Antibody recognition of the phosphomevalonate dehydratase small subunit

The target is the phosphomevalonate dehydratase small subunit of Methanococcoides burtonii: MVTIKIECRTIARGVAEGEVLLSEDALSFLGNVDPKTGVVVDPGHAIYGECIRDKILVFPHGKGSTVGSYVIYQLKKNNVSPAAMINIDSEPIVAVGAIISDIPLVDRLDKDPFTIFKNGDRVKVDSTSGFVELMDR

The starting binder is an antibody Fv: VH: QVQLQESGPGLVKPSQTLSLTCSFSGFSLSTFIYDVGWIRQPSGKGLEWLAYINFADEKDYNPSLKSRLTISKDTSKNQVSLKITSVTAADTAVYFCARLTPLGFDYWGQGTLVTVSS VL: DIQMTQSTSSLSASVGDRVTITCRASQRIYEFLAWYQQKPGKAVKLLIYYASELASGVPSRFSGSGSGTDYTLTISSLQQEDFATYFCQQLNTESFTFGQGTKLEIK

The two are predicted to dock like this:
């Protein structure tokens, strides 16, 4: 079966597959996400009320202090982390969080992920090999 | 071998700008996991967080003081600076810089006393 | 902002005593809480992170517990070097609020 492959930069190695959740807003894991449930709890956030568990979470970048990296680690320990993350350009908070949590993370896709993906698309992130595959819809 | 040291003016007159410098060694702000923050303690009182700055020059401030605070860094010199404008007697405190990690403030300087007095 | 309350401002104890210090948050902080030790003339020391995890080099007589809004620091057998002021701090929001401190004094 032929799939669409998009080249990207590897930030945190690994391979995961899941359903896309797009967030046009940057994410401060400290304050935006409940570490026990994986639910976005900031009412002003674009994906308020959504659960990030097992998603291919697409967002432009993280923000906030280095404490946000530990929130990502706690999400993983609580089994409510994303399956993988895709950024436009990763920043240190999310990069460190992904690495210490063994969550695949890529950025700088050759195609704009907010143009090519829709919520609910099934996507494979192969960060180890440096590409993302859009599966059949 | 992680060390942080504050330097400041000791005495500042009301309405002036307080400038503080944190010099540190044993780590670099080019390392993703380390931020530097400022905390103060008025005599006989508790600790109050002021600001942090990270590797990517991203910064945030205590909301109650934000309009008067500016944090900056010089990564090549391993220095972080804090300015507080329009000081009053309420700004008299011992000022600490500390390394912020994902786990909290793990290494602190000894503190420097700043007194605001005419 | 999240207020952190340490209801006891000072506490007297003897060497060998079991001591507990409490900290209450004004809202849930999801165990994003640290404990610090401050002694005169010494740098502040991180003791506990994520409510219950020992920081590197901290003696095992120190422990932390709690969830939701209620947290405790316990010293199982007080030593001479443990007489100090102890602060809790929330790290659940970027305001990083500290408790007022609890001074532990020799009886």
């Amino acid at each position: 079966m032929v799939t669409i492959k998009i080249e990207c930069r590897t930030i945190a190695r690994g391979v995961a597959e899941g359903e896309v959740l797009l967030s046009e807003d940057a994410l401060s894991f400290l304050g935006n996400v409940d570490p026990k449930t994986g639910v976005v709890v900031d009412p002003g956030h674009a994906i308020y009320g959504e659960c990030i568990r097992d998603k291919i979470l697409v967002f432009p970048h993280g923000k906030g202090s280095t404490v946000g990296s530990y929130v990502i680690y706690q999400l993983k320990k609580n089994n409510v982390s994303p399956a993988a993350m895709i950024n436009i350009d990763s920043e240190p908070i999310v990069a460190v969080g992904a690495i210490i949590s063994d969550i695949p993370l890529v950025d700088r896709l050759d195609k704009d992920p907010f143009t090519i993906f829709k919520n609910g698309d099934r996507v494979k992130v192969d960060s180890t090999s440096g590409f993302v595959e859009l599966m059949d819809r | 071998q992680v060390q942080l040291q504050e330097s400041g003016p000791g005495l500042v007159k009301p309405s002036q700008t307080l400038s503080l410098t944190c010099s540190f060694s044993g780590f670099s702000l080019s390392t993703f996991i380390y931020d530097v923050g400022w905390i103060r303690q008025p005599s006989g009182k508790g600790l109050e967080w002021l600001a942090y700055i990270n590797f990517a020059d991203e910064k945030d401030y205590n909301p109650s003081l934000k309009s008067r605070l500016t944090i900056s860094k010089d990564t090549s010199k391993n220095q972080v600076s804090l300015k507080i404008t329009s000081v009053t007697a309420a700004d008299t405190a011992v000022y600490f810089c500390a390394r912020l990690t994902p786990l909290g403030f793990d290494y602190w300087g000894q503190g420097t006393l700043v007194t605001v007095s005419s | 902002d999240i207020q952190m309350t340490q209801s006891t401002s000072s506490l007297s104890a003897s060497v060998g005593d079991r001591v507990t210090i409490t900290c209450r948050a004004s809202q849930r902080i999801y165990e994003f809480l640290a404990w610090y030790q401050q002694k005169p003339g010494k740098a502040v020391k991180l003791l506990i992170y994520y409510a219950s995890e020992l920081a590197s080099g901290v003696p095992s007589r120190f422990s932390g517990s709690g969830s939701g809004t209620d947290y405790t620091l316990t010293i199982s057998s007080l030593q001479q070097e443990d007489f100090a002021t102890y602060f809790c701090q929330q790290l659940n929001t970027e305001s990083f609020t500290f408790g007022q401190g609890t001074k532990l004094e020799i009886k």

The site combines helices, which carry T66, V67, S69, Y70, V71, Q74, P92 and I100, with loops, which supply L30, the D34–P35–K36 stretch, G64, S65 and E91. Numbering runs sequentially along each chain and follows no antibody scheme. All structures and binding outcomes here are computational estimates, and none has been measured.

1. The first candidate carries heavy-chain I33L, E58D and P102Y, one in each heavy-chain CDR. The starting Fv has no reliable pose from which to read contacts. With these mutations, the binder is predicted to bind less avidly. Its pose is also uncertain, leaving the decline unexplained, and the starting Fv remains the current lead.

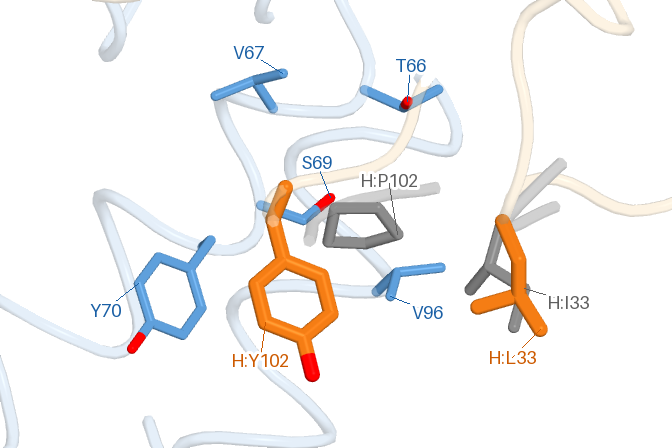
Heavy-chain P102Y and I33L, with old side chains in gray, new ones in orange, and target T66, V67, S69, Y70 and V96 in blue. The close-ups each come from a single predicted structure, whose polar contacts are dashed; the text counts only contacts that most of the models share.

2. Heavy-chain T101G and P102M alter adjacent CDR-H3 residues whose contacts are likewise undefined. The computed call: better. A defined pose emerges, with heavy-chain M102 against target S69, Y70 and I100, and G101 grazing target T66 and V67. Glycine may free the loop while methionine fills a largely nonpolar patch, but their effects are not separated. Both are carried forward.

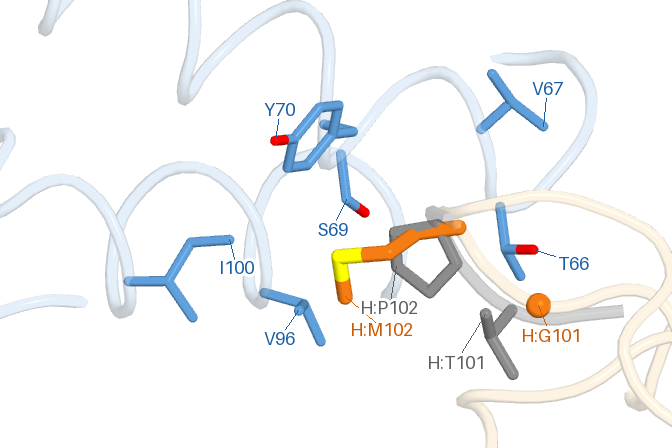
Heavy-chain P102M and T101G with target T66, V67, S69, Y70 and I100.

3. This candidate combines heavy-chain Y52L and N54Y in CDR-H2 with M102T. In the current lead, Y52 rests on target S65 and hydrogen-bonds to its backbone, N54 brushes target G64, and M102 covers its helical patch. Following these mutations, the binder is expected to bind far more weakly. No dependable pose survives. A lost hydrogen bond, crowding near target G64 or the shorter reach of threonine could each contribute, and none of the mutations is kept.

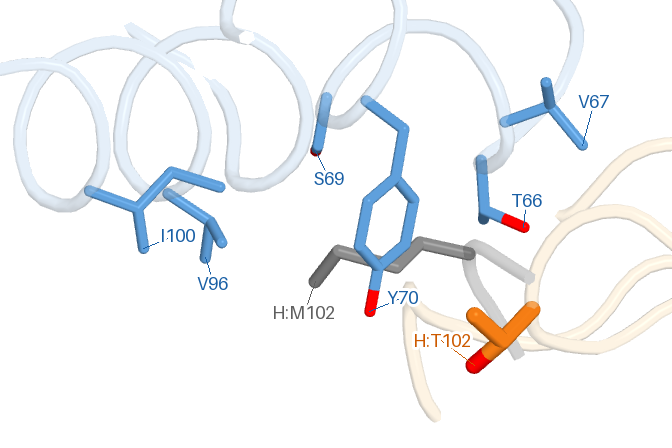
Heavy-chain M102T with target S69, Y70, V96 and I100.

4. Heavy-chain M102P accompanies light-chain E94L and F96Y in CDR-L3. The methionine meets target S69, Y70 and I100. Light-chain E94 lies against target G64 and S65, hydrogen-bonding to the serine's backbone and side chain, while light-chain F96 skims target S65 and V67. Predicted affinity turns out far lower. The pose is unresolved, plausibly because nonpolar packing and polar anchoring are removed together. The current lead stands.

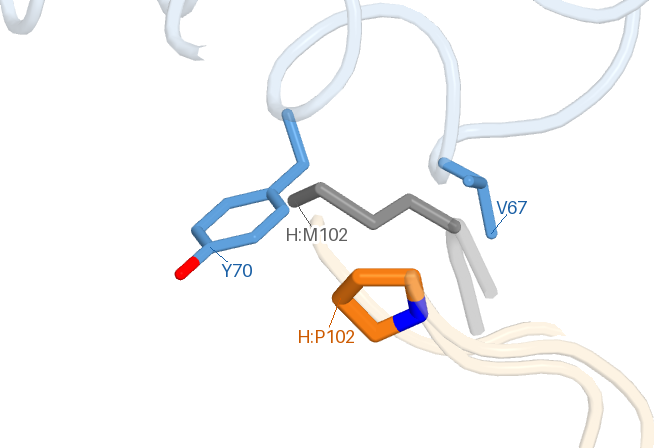
Heavy-chain M102P with target V67 and Y70, the old binder superimposed on the new pose.

5. Light-chain Y30F removes the hydroxyl from a CDR-L1 tyrosine resting on target D34 and P35. For this variant, modelled binding deteriorates. The binder can no longer be placed reliably, and tyrosine stays. Since only the hydroxyl differs, a polar group seems useful beside this charged target loop.

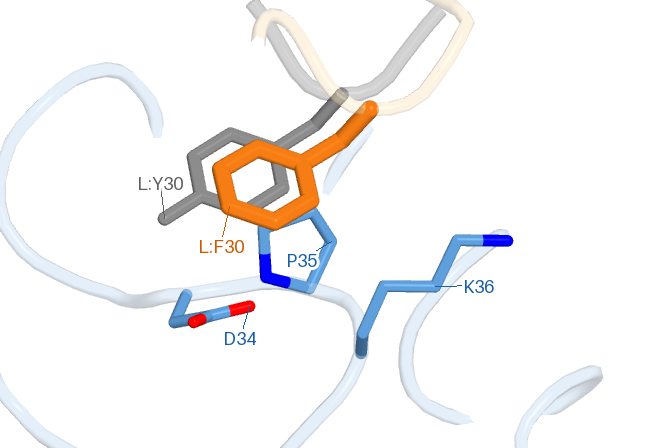
Light-chain Y30F with target D34, P35 and K36.

6. Heavy-chain E58S and light-chain E94T shorten two glutamates, the first just reaching target G64 and the second hydrogen-bonded to target S65. With both mutations, the binder is predicted to bind much less avidly. There is no trustworthy pose, and the pair is dropped. Threonine may lack the reach and charge to replace glutamate at S65, although the heavy-chain mutation could also be responsible.

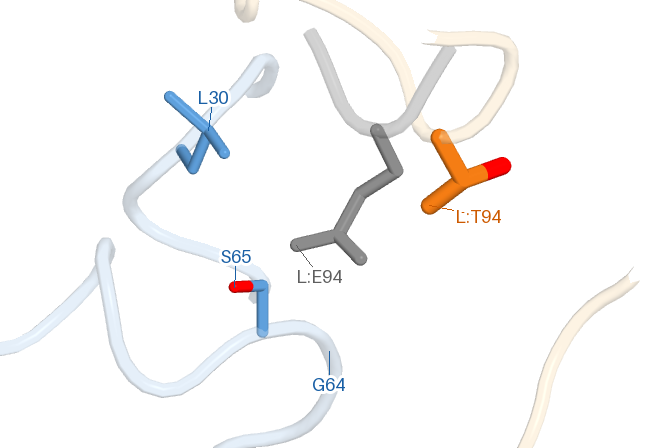
Light-chain E94T with target L30, G64 and S65.

7. Light-chain F32M and E94L replace a CDR-L1 ring touching target P35 and V71 and the glutamate bonded to target S65. The predicted call: worse. M32 meets target Y70, and L94 meets target L30 but forfeits the hydrogen bonds. The heavy chain gains contacts with target S65, T66 and V96, while heavy-chain L103 leaves target Y70 and light-chain Y50 leaves target Q74. Loss of E94 is again a suspect, though not isolated. Neither mutation is retained.

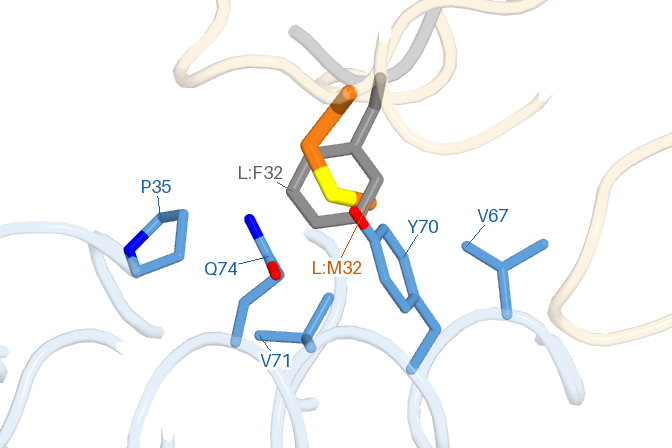
Light-chain F32M with target P35, V67, Y70, V71 and Q74.

8. Heavy-chain L103F in CDR-H3 comes with light-chain Y30D and N92Y. On the target, the leucine contacts Y70, the tyrosine contacts D34 and P35, and the CDR-L3 asparagine grazes L30 and G31. Following these mutations, the binder is expected to bind more strongly. Heavy-chain F103 lies against target Y70 and light-chain Y92 against target P35. Light-chain D30 touches target K36 but sits near the like-charged D34. CDR-H2 gains contacts at target K63 and G64 as light-chain E94 loses packing. The added aromatic surfaces may outweigh the repulsion, and all three mutations enter the current lead.

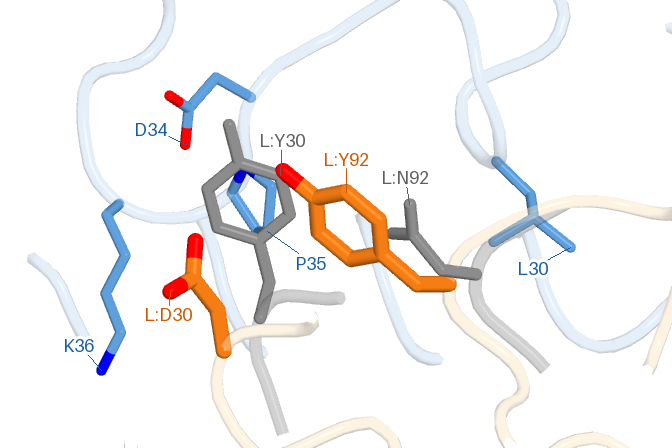
Light-chain Y30D and N92Y with target L30, D34, P35 and K36.

9. Heavy-chain F55Y changes a CDR-H2 residue with no lasting contact, and light-chain D30S changes the aspartate beside target D34 and K36. Computed affinity turns out higher. Y55 settles on target P92, while S30 hydrogen-bonds to target D34 and touches P35 and K36. A hydrogen bond to target T66 passes from heavy-chain D35 to the heavy-chain I33 backbone. Exchanging repulsion for a hydrogen bond probably helps, in keeping with a polar preference at light-chain 30, but Y55 may share the credit. Both are kept.

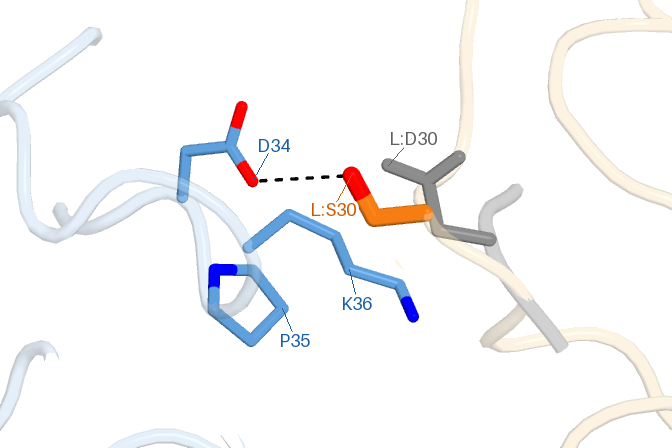
Light-chain D30S with target D34, P35 and K36.

10. Light-chain F32M is paired with light-chain A55H in CDR-L2. The phenylalanine now spans target P35, V67, Y70, V71 and Q74, whereas the alanine makes no stable contact. For this variant, predicted binding improves slightly. M32 retains only target P35, and H55 stays off the target. Elsewhere, heavy-chain D35 gains hydrogen bonds to target S65 and T66, and heavy-chain Y55 to target E91, suggesting a small shift in seating. This candidate becomes the current lead.

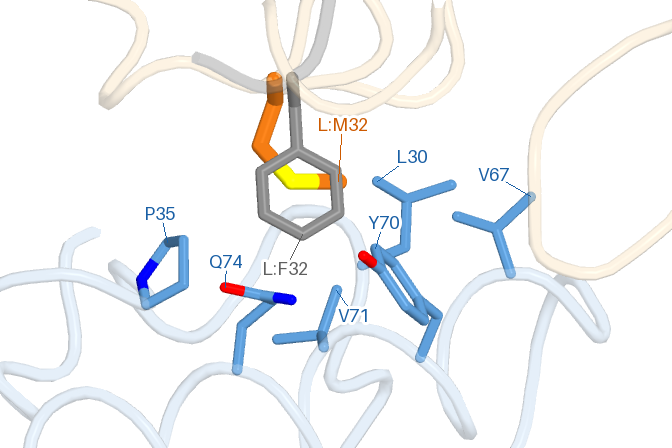
Light-chain F32M with target L30, P35, V67, Y70, V71 and Q74.

11. Heavy-chain F32Y in CDR-H1 and L100S in CDR-H3 alter residues lying on target P92 and V67, respectively. With these mutations, the modelled binder may well bind much as before. Y32 has no persistent contact, and the S100 backbone hydrogen-bonds to target T66. Heavy-chain I33 trades its own bond to that threonine for packing against target T66, P92 and V96. Gains and losses appear to cancel, and the current lead is unchanged.

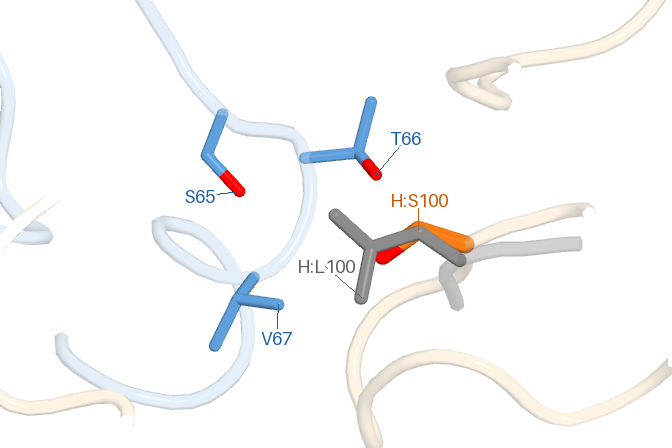
Heavy-chain L100S with target S65, T66 and V67.

12. Heavy-chain F103L replaces the ring against target Y70, and light-chain E31W replaces a CDR-L1 glutamate salt-bridged to target K36. The computed call: worse. Both new residues touch the same partners, but the salt bridge disappears, as do hydrogen bonds from heavy-chain D35 and Y55. Light-chain E94 gains a bond to target S65. The lost charge pair is a likely cost, and the smaller leucine may add to it. Both mutations are set aside.

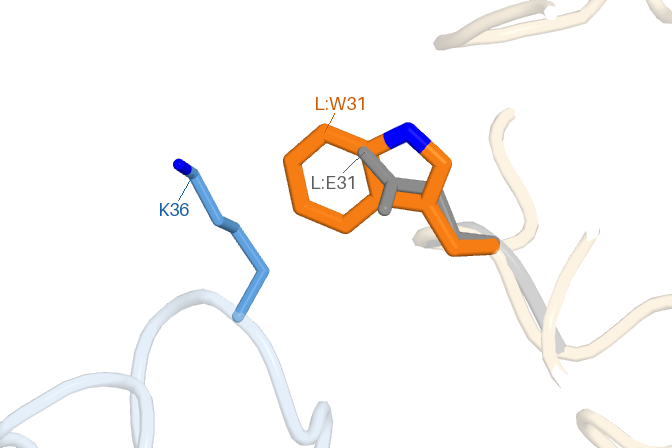
Light-chain E31W with target K36.

13. Light-chain Y49W enlarges a framework residue bordering target Y70. For this variant, predicted binding persists about unchanged. Tryptophan keeps that contact, adds a hydrogen bond to Y70 and reaches target V67. The additional contacts bring no evident benefit, so tyrosine remains.

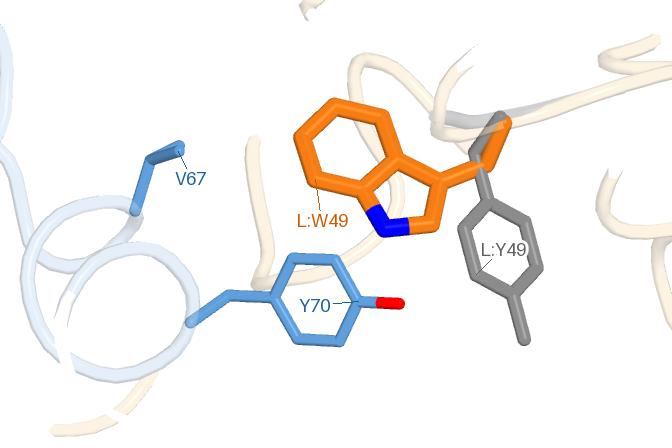
Light-chain Y49W with target V67 and Y70.

14. Heavy-chain Y34V shrinks a CDR-H1 residue that only brushes target T66. Modelled affinity turns out higher. Valine touches T66 just as lightly, so direct contact does not explain the gain. The loop may settle differently, since heavy-chain I33 replaces heavy-chain F32 against target P92, and heavy-chain L100 takes over the backbone hydrogen bond from I33 to target T66. The mutation is kept.

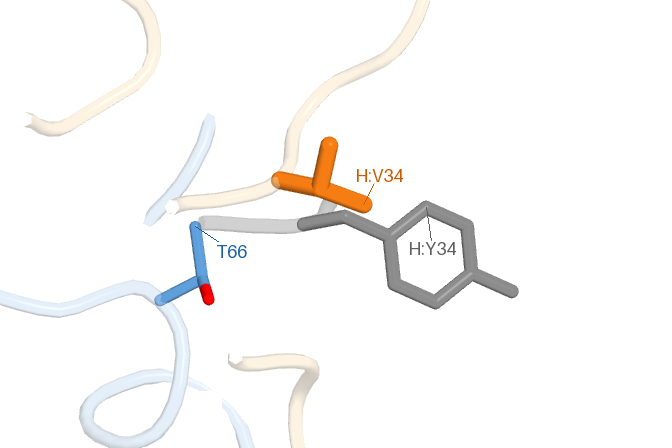
Heavy-chain Y34V with target T66.

Candidate 14 is the best overall, with a confidently modelled interface and far better predicted binding than the start. It carries heavy-chain Y34V, F55Y, T101G, P102M and L103F, and light-chain Y30S, F32M, A55H and N92Y.

Its sequence is: VH: QVQLQESGPGLVKPSQTLSLTCSFSGFSLSTFIVDVGWIRQPSGKGLEWLAYINYADEKDYNPSLKSRLTISKDTSKNQVSLKITSVTAADTAVYFCARLGMFGFDYWGQGTLVTVSS VL: DIQMTQSTSSLSASVGDRVTITCRASQRISEMLAWYQQKPGKAVKLLIYYASELHSGVPSRFSGSGSGTDYTLTISSLQQEDFATYFCQQLYTESFTFGQGTKLEIK

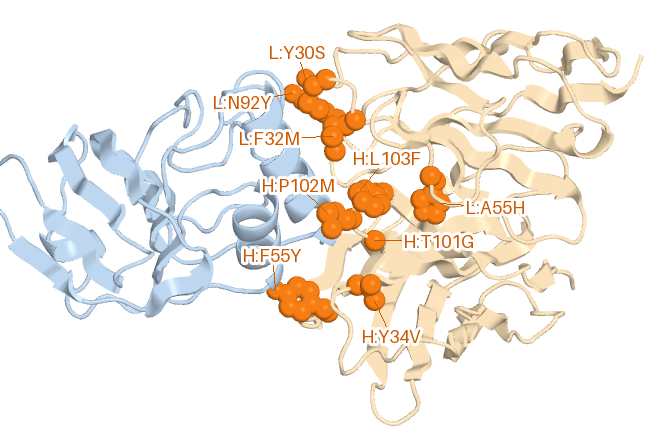
The final complex, with the target in pale blue, the binder in pale orange and side chains that differ from the start as orange spheres.

On the target's helical surface, the predictions favor nonpolar and aromatic side chains. Heavy-chain M102 and F103 and light-chain Y49 and Y50 surround target Y70, while heavy-chain L100 and light-chain L91 cover target V67. Heavy-chain Y55 offers a ring to target P92 and I93 and a hydrogen bond to E91. At heavy-chain 34, valine is preferred to tyrosine.

Elsewhere they favor polar partners. Target G64, S65 and T66 form hydrogen bonds with heavy-chain D35, N54 and E58 and light-chain E94. Target D34 pairs with a positive charge at light-chain R28 and hydrogen-bonds to light-chain S30 and Y92, while target K36 pairs with a negative charge at light-chain E31.

The predictions disfavor phenylalanine at light-chain 30. On evidence from combined mutations only, they also discourage proline or threonine at heavy-chain 102, leucine or threonine at light-chain 94, and giving up the salt bridge at light-chain 31.